Interviewer: The target is the ATP synthase F1 subcomplex epsilon subunit from Katanobacteria, possibly one domain of it: MKSNPITDHLEVTVRSRDKNYFTGRALSISSQNAKGPFDILPMHANFITLLTSNVTIKKETGEEQIVKIEKGVLRVMSGKVDVFVESLA

The binder starts as this nanobody: QVQLQESGGGLVQPGGSLRLSCAASGSTSSIYLMGWYRQAPGKQREQVATIFRSGTTIYADSVKGRFTISRDNAKNTVYLQMNSLKPEDTAVYYCNAIYLRSGSDAAESWGQGTQVTVSS

This is the structural model for those sequences.
Amino acid sequence: MKSNPITDHLEVTVRSRDKNYFTGRALSISSQNAKGPFDILPMHANFITLLTSNVTIKKETGEEQIVKIEKGVLRVMSGKVDVFVESLA
Amino acid sequence: QVQLQESGGGLVQPGGSLRLSCAASGSTSSIYLMGWYRQAPGKQREQVATIFRSGTTIYADSVKGRFTISRDNAKNTVYLQMNSLKPEDTAVYYCNAIYLRSGSDAAESWGQGTQVTVSS
């Protein structure tokens, strides 16, 4: 059975008022909220949280990109991760 | 819980303007951000404009300079002023709010959508 869901990557957008930091596929997203650090992997359940630390994007190449932030929101829905950066660290 | 009601959609000629409104009710003090998304037939829903409680705004590149999001805190209402409209802006526009629950948890609400059609 061919599946339409993407199970080996996330579709990610990370942006602020002035800049698009990343748009593309990623293997994982890591960050921190008030409860502590967390990771988002493909097939992650729907999830919305306030970010209290930097966002680390593990790209399909295995390379990591770190977006330094002070405040933001992360939303996961059906393999799409949107990060809205309110303010930079 | 937060409920959202959009209004202001309609038919307009290219180059025209429309102003969308989205009124929030319910637990409105818990709202962290509100914004607008749009979805054209056969396309994925895309972010258009977002405004945080702090006043910081984020716009899609395709609408920068033409659309302005604003907020009236007394009315718990956000507006999308759409100027210089193009046929490519034709879509159902949805209001969205992200609001806080206990701890670090947040949730979102969506309006039912309002149709904007830009056609000569």
């Amino acid at each position: 059975m061919k599946s339409n869901p993407i199970t080996d990557h996330l579709e990610v957008t990370v942006r602020s008022r002035d800049k698009n930091y990343f748009t593309g596929r990623a293997l994982s997203i890591s960050s921190q909220n008030a409860k502590g650090p967390f990771d988002i992997l493909p097939m992650h359940a729907n999830f919305i949280t306030l970010l209290t630390s930097n966002v680390t994007i593990k790209k399909e190449t295995g390379e990591e990109q770190i977006v330094k932030i002070e405040k933001g929101v992360l939303r996961v829905m059906s393999g799409k991760v949107d990060v809205f950066v309110e303010s930079l660290a | 819980q937060v409920q959202l009601q959009e209004s202001g959609g309609g038919l307009v000629q290219p180059g025209g303007s429309l102003r969308l409104s989205c009124a929030a009710s319910g637990s409105t003090s818990s709202i962290y951000l509100m914004g607008w998304y749009r979805q054209a037939p056969g396309k994925q829903r895309e972010q258009v404009a977002t405004i945080f409680r702090s006043g910081t705004t984020i716009y899609a590149d395709s609408v920068k300079g033409r659309f302005t999001i604003s907020r009236d805190n007394a009315k718990n209402t956000v507006y999308l002023q759409m100027n210089s409209l193009k046929p490519e802006d034709t879509a159902v526009y949805y209001c969205n709010a992200i609001y806080l629950r206990s701890g670090s948890d947040a949730a979102e609400s969506w309006g039912q959508g309002t149709q904007v059609t830009v056609s000569s």

How does it sit?

Designer: Every structure and outcome here is computed, so treat each as plausible but untested by experiment. Numbering is sequential along each chain. In CDR1, Y32 and L33 meet target V73. In CDR2, F52 and I58 lie against target F84. In CDR3, I98 rests on target I48 and V73, while E108 forms a salt bridge with target R75.

Interviewer: What comes of T to N at position 56 with L to G at position 100?

Designer: Binder T56 grazes target E86, and L100 leans on target L50. The variant comes out about level in the prediction, so the parent sequence stays. N56 hydrogen-bonds to the backbone of target E86, while G100 has no lasting contact. The gain and loss may cancel.

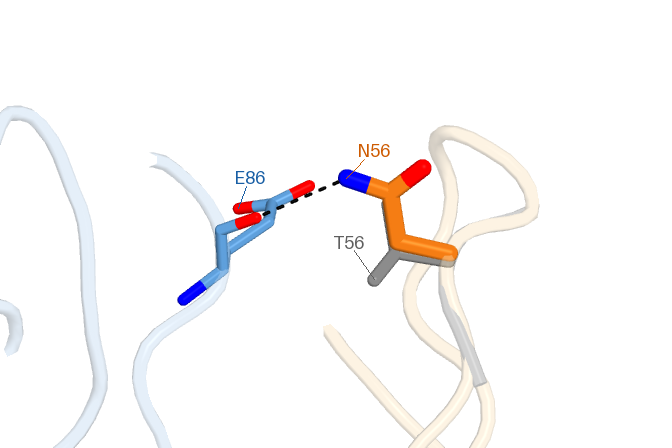
T to N at position 56 near target E86, with the old side chain gray, the new one orange and the target blue. Here and below, any dashes link polar atoms that lie close in one sampled model; the discussion ignores those that don't recur across predictions.

Interviewer: And S to E at position 104?

Designer: Binder S104 lies against target N33 and A34, with a backbone hydrogen bond to target T49. Predicted binding hardly changes, and the mutation is dropped. E104 only brushes target A34, and binder Y37 loses target R75. The contacts don't explain why these losses cost so little.

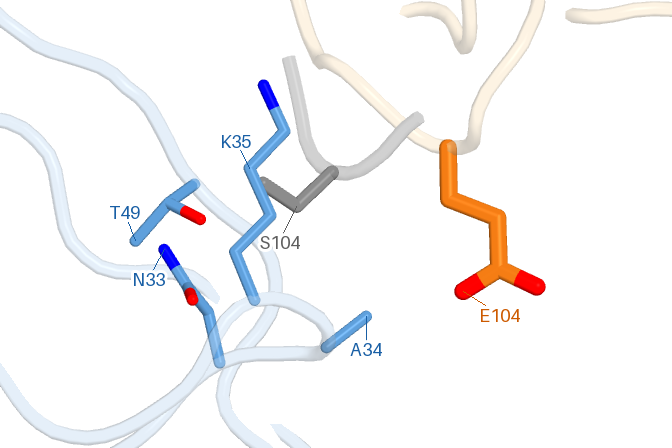
S to E at position 104, with target N33, A34, K35 and T49.

Interviewer: What about Y to N at position 32 with G to D at position 103?

Designer: Binder Y32 covers target L50 and V73 and hydrogen-bonds to target E86; G103 has no settled partner. This variant is predicted to bind more tightly and becomes the parent sequence. N32 just skims target L50 and V73, and D103 target A34, but binder F52 gains target V85 and T56 settles against target E86. Less bulk at 32 may let CDR2 seat better, though neither mutation is isolated.

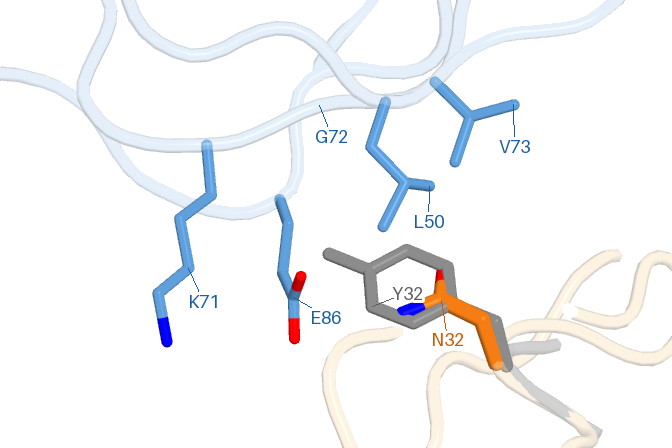
Y to N at position 32, with target L50, V73 and E86.

Interviewer: How does T to Y at position 56 fare?

Designer: Binder T56 now rests on target E86. The variant comes out behind in the prediction. Y56 keeps that contact and reaches target R17, hydrogen-bonding to its backbone, as does binder K64. However, binder F52 loses target V85, so the large ring may add peripheral contacts at the expense of central fit.

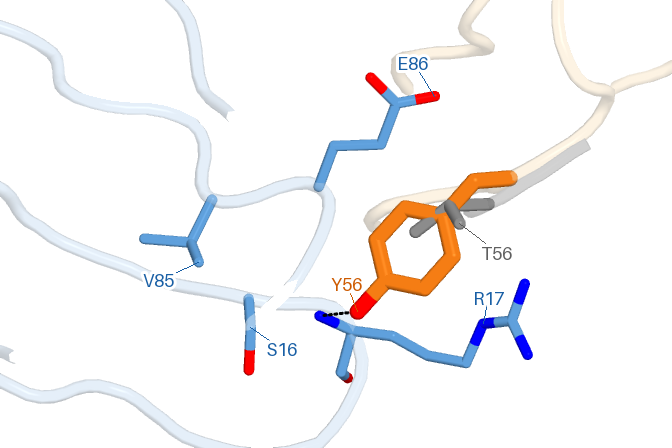
T to Y at position 56, with target R17, V85 and E86.

Interviewer: And F to L at position 52?

Designer: Binder F52 spans target F84, V85 and E86. With leucine, the nanobody is predicted to bind far more weakly. L52 retains only E86, and binder S54 replaces T56 against that target residue. Leucine is hydrophobic too, but probably lacks the broad, flat face needed to cover this strand.

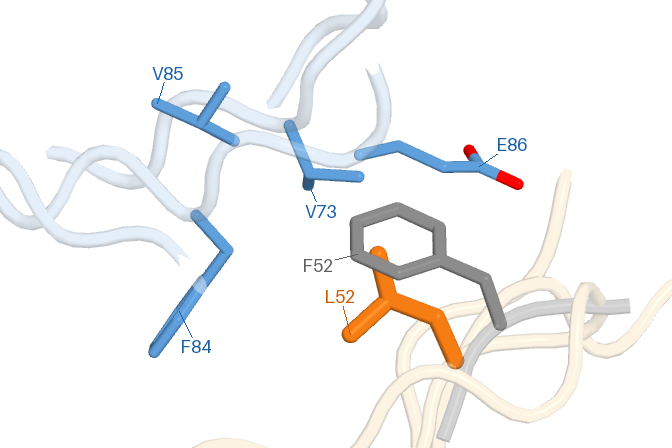
F to L at position 52, with target V73, F84, V85 and E86.

Interviewer: What does A to S at position 107 do?

Designer: Binder A107 lightly touches target I48. Serine comes out ahead in the prediction and joins the parent sequence. Its contact with I48 is just as faint, so the contacts offer no explanation.

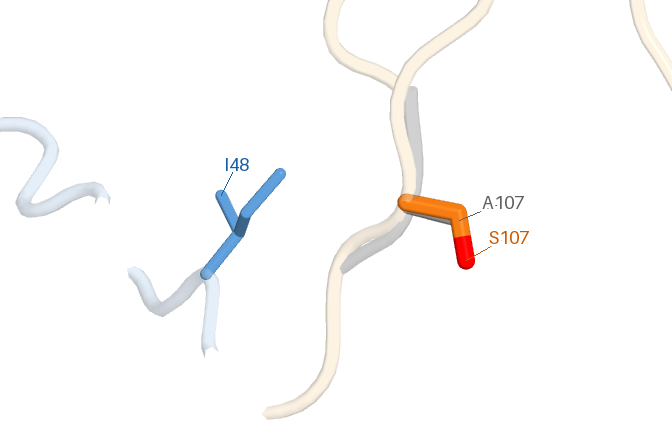
A to S at position 107, beside target I48.

Interviewer: What about N to F at position 32 with D to L at position 103?

Designer: Binder N32 skims target L50 and V73, and D103 skims target A34 and L50. The pair falls far behind in the prediction. F32 presses on target L50 and V73 and L103 grazes target A34, but binder L33 loses target F84 and I98 loses target V73. A ring at 32 may displace its neighbours, although removing the charge at 103 could also matter.

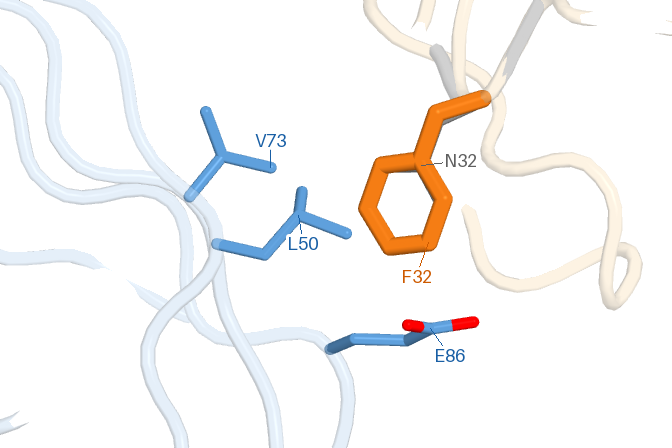
N to F at position 32, with target L50, V73 and E86.

Interviewer: And T to S at position 50 with S to P at position 104?

Designer: Binder T50 brushes target F84, while S104 meets target N33, A34 and T49. The variant is predicted to bind more tightly, and both mutations carry forward. Binder S50 still only brushes F84. P104 keeps serine's contacts, adding target K35 and a hydrogen bond between its backbone and that of target L50. Binder E108 also gains target M77. Proline restricts the backbone and may hold CDR3 in a suitable shape, but S50 could share the credit.

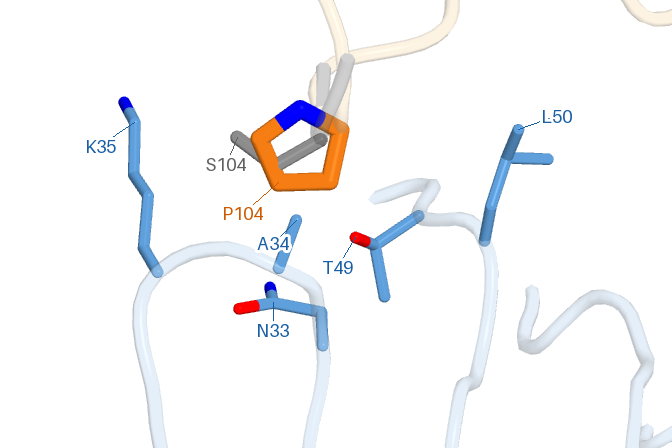
S to P at position 104, with target N33, A34, K35, T49 and L50.

Interviewer: What happens with I to N at position 98?

Designer: Binder I98 sits against target I48 and V73. The variant comes out far behind in the prediction. It has no reliable placement on the target, so new contacts can't be read. A polar amide probably suits those two hydrophobic side chains poorly.

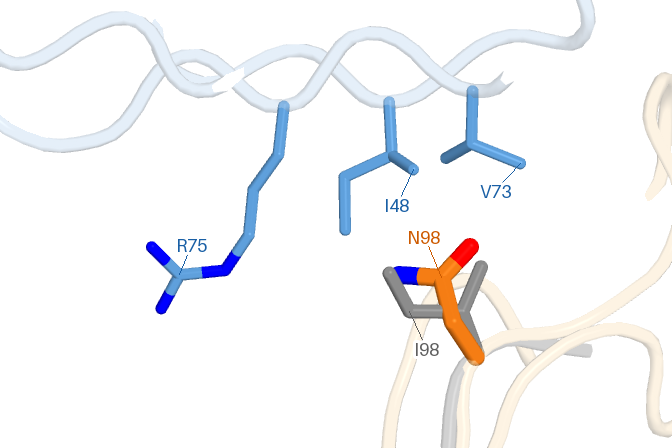
I to N at position 98, overlaid on the parent's pose, with target I48, V73 and R75.

Interviewer: How about L to I at position 33 with F to M at position 52?

Designer: Both old residues contact target V73 and F84, and F52 also reaches target V85 and E86. Predicted binding is much weaker. I33 keeps its partners, but M52 holds only F84 and E86. Binder Y37 regains target R75, while binder Q47, T56 and E108 each lose a contact. Flexible methionine may replace the ring poorly, though its effect isn't separated from that of I33.

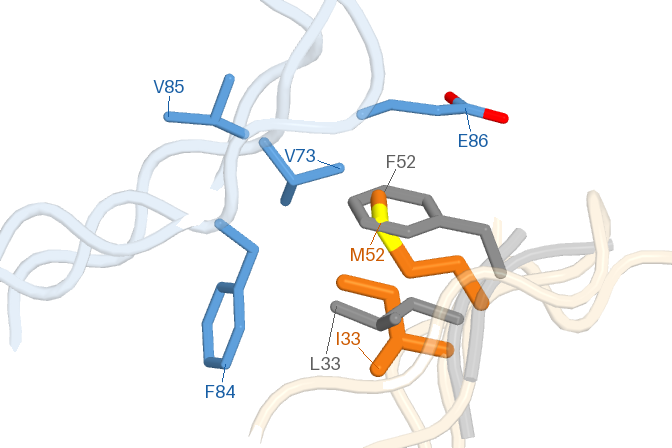
F to M at position 52 and L to I at position 33, with target V73, F84, V85 and E86.

Interviewer: And F to A at position 52?

Designer: Binder F52 covers target V73, F84, V85 and E86. Alanine lands far behind in the prediction. It touches only F84, and the nanobody shifts. Binder Y37 and S50 gain contacts, but L33, Q47 and S54 lose some, suggesting that the ring helps position the whole interface.

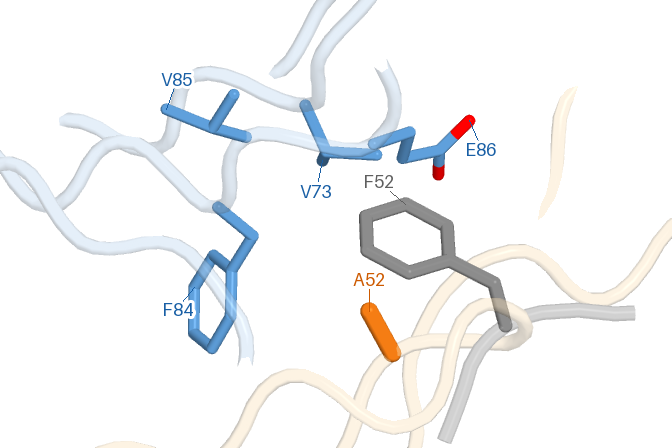
F to A at position 52, with target V73, F84, V85 and E86.

Interviewer: What comes of I to K at position 98?

Designer: Binder I98 again starts against target I48 and V73. This variant is predicted to bind far more weakly, and where it sits is uncertain. Lysine would bring a charge onto a hydrophobic patch near positive target R75, which is probably costly.

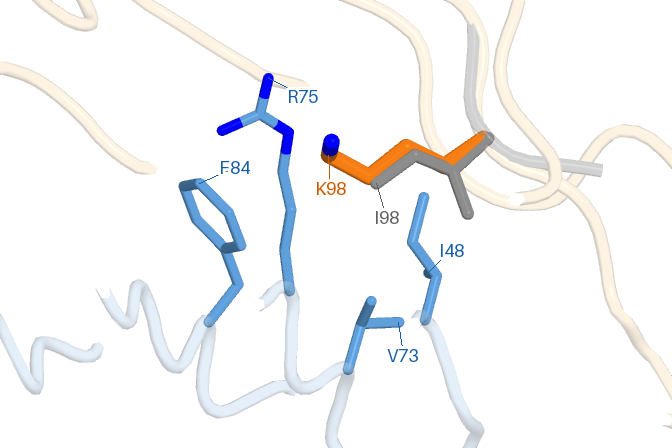
I to K at position 98, overlaid on the parent's pose, with target I48, V73, R75 and F84.

Interviewer: And T to A at position 56?

Designer: Binder T56 leans on target E86. The prediction is essentially unchanged, so threonine stays. A56 makes only glancing contact there, suggesting that threonine's packing contributes little.

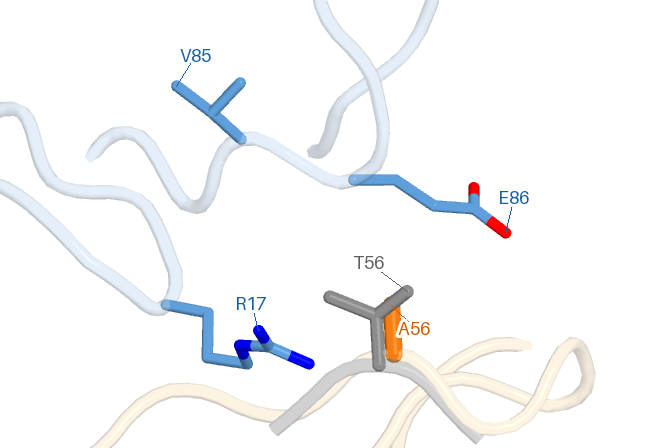
T to A at position 56, with target R17, V85 and E86.

Interviewer: What about T to E at position 57?

Designer: Binder T57 is just within reach of target R17. The variant is predicted to bind about as well, and isn't kept. E57 remains marginal and forms no salt bridge, so a nearby opposite charge seems insufficient.

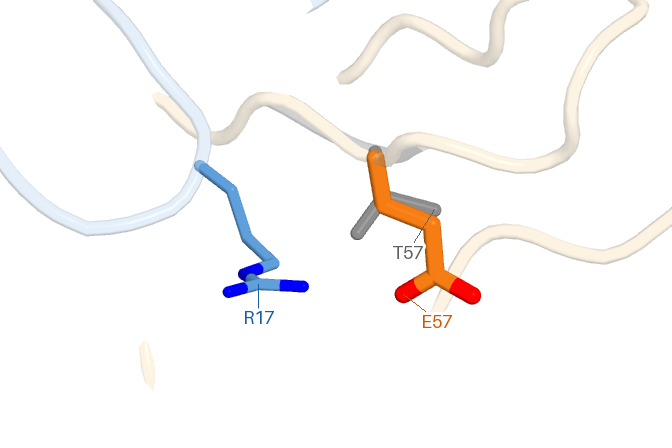
T to E at position 57, beside target R17.

Interviewer: How does N to I at position 32 fare with E to Y at position 108?

Designer: Binder N32 skims target L50 and V73; E108 lies against target I48 and M77 and pairs with target R75. The prediction puts this variant far behind. I32 settles on target L50, and Y108 keeps the packing but loses the salt bridge. Binder Y37 picks up target R75, yet L33 loses target V73 and I98 loses target I48. The missing charge, crowding at 32, or both could be responsible.

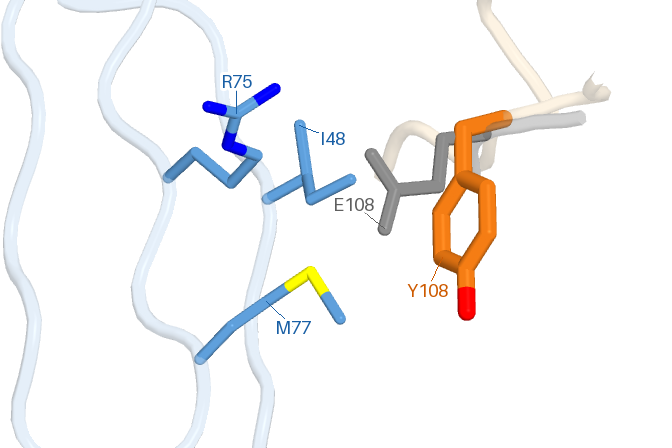
E to Y at position 108, with target I48, R75 and M77.

Interviewer: And S to G at position 102?

Designer: Binder S102 makes no persistent target contact. The variant roughly ties in the prediction, leaving the parent sequence in place. G102 has no partner either, and binder E108 loses target M77, a contact that appears dispensable.

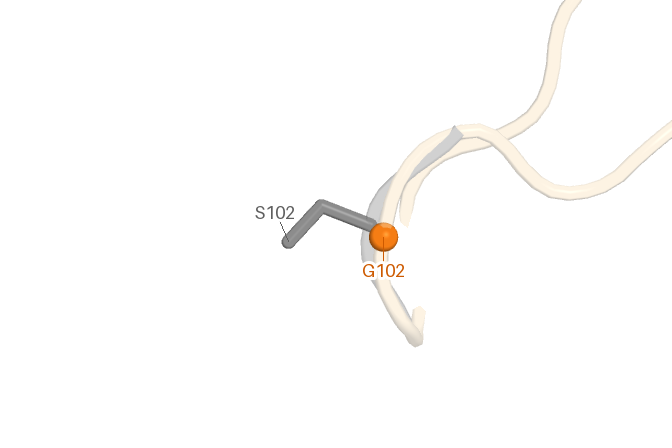
S to G at position 102, with no target residue close enough to draw.

Interviewer: What about F to I at position 52 with Y to H at position 59?

Designer: Binder F52 spans target V73 and F84 through E86, and Y59 has a backbone hydrogen bond to target R15. The pair is predicted to bind much more weakly. I52 keeps only E86, and H59 merely grazes R15. Binder S50 and S54 gain packing, while E108 loses target M77. Losing the ring is a likely cause, as in the other variants at 52, though H59 may contribute.

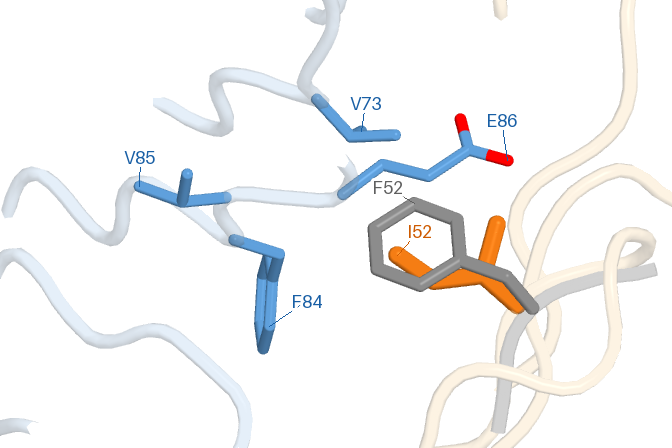
F to I at position 52, with target V73, F84, V85 and E86.

Interviewer: Which design is best overall?

Designer: The one combining Y to N at position 32, T to S at position 50, G to D at position 103, S to P at position 104 and A to S at position 107. It comes out far ahead of the start in the prediction, with a confidently modelled interface: QVQLQESGGGLVQPGGSLRLSCAASGSTSSINLMGWYRQAPGKQREQVASIFRSGTTIYADSVKGRFTISRDNAKNTVYLQMNSLKPEDTAVYYCNAIYLRSDPDASESWGQGTQVTVSS

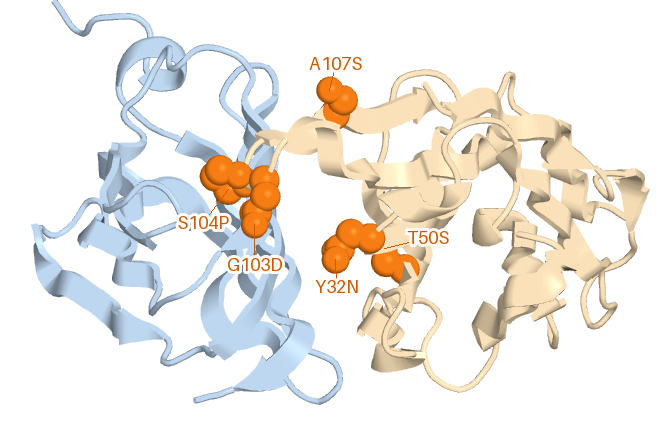
The final complex, with the target pale blue, the binder pale orange and the changed side chains as orange spheres.

Interviewer: So what does this target want from a binder?

Designer: The predictions favor a hydrophobic centre: the aromatic ring of F52 across target V73 and F84 through E86, and nonpolar I98 against target I48 and V73. Binder L33, Q47 and I58 help cover target F84. Around that centre, acidic E108 and D105 pair with target R75 and K35, though neither charge is tested alone.

They also favor small, polar N32 and a rigid P104 beside the target loop from N33 to K35, each introduced with a partner mutation, as well as S107. They disfavor replacing F52 with a nonaromatic side chain, putting polarity or charge at 98, and adding a large ring at 56. Hydrophobic bulk at 32 is probably best avoided too.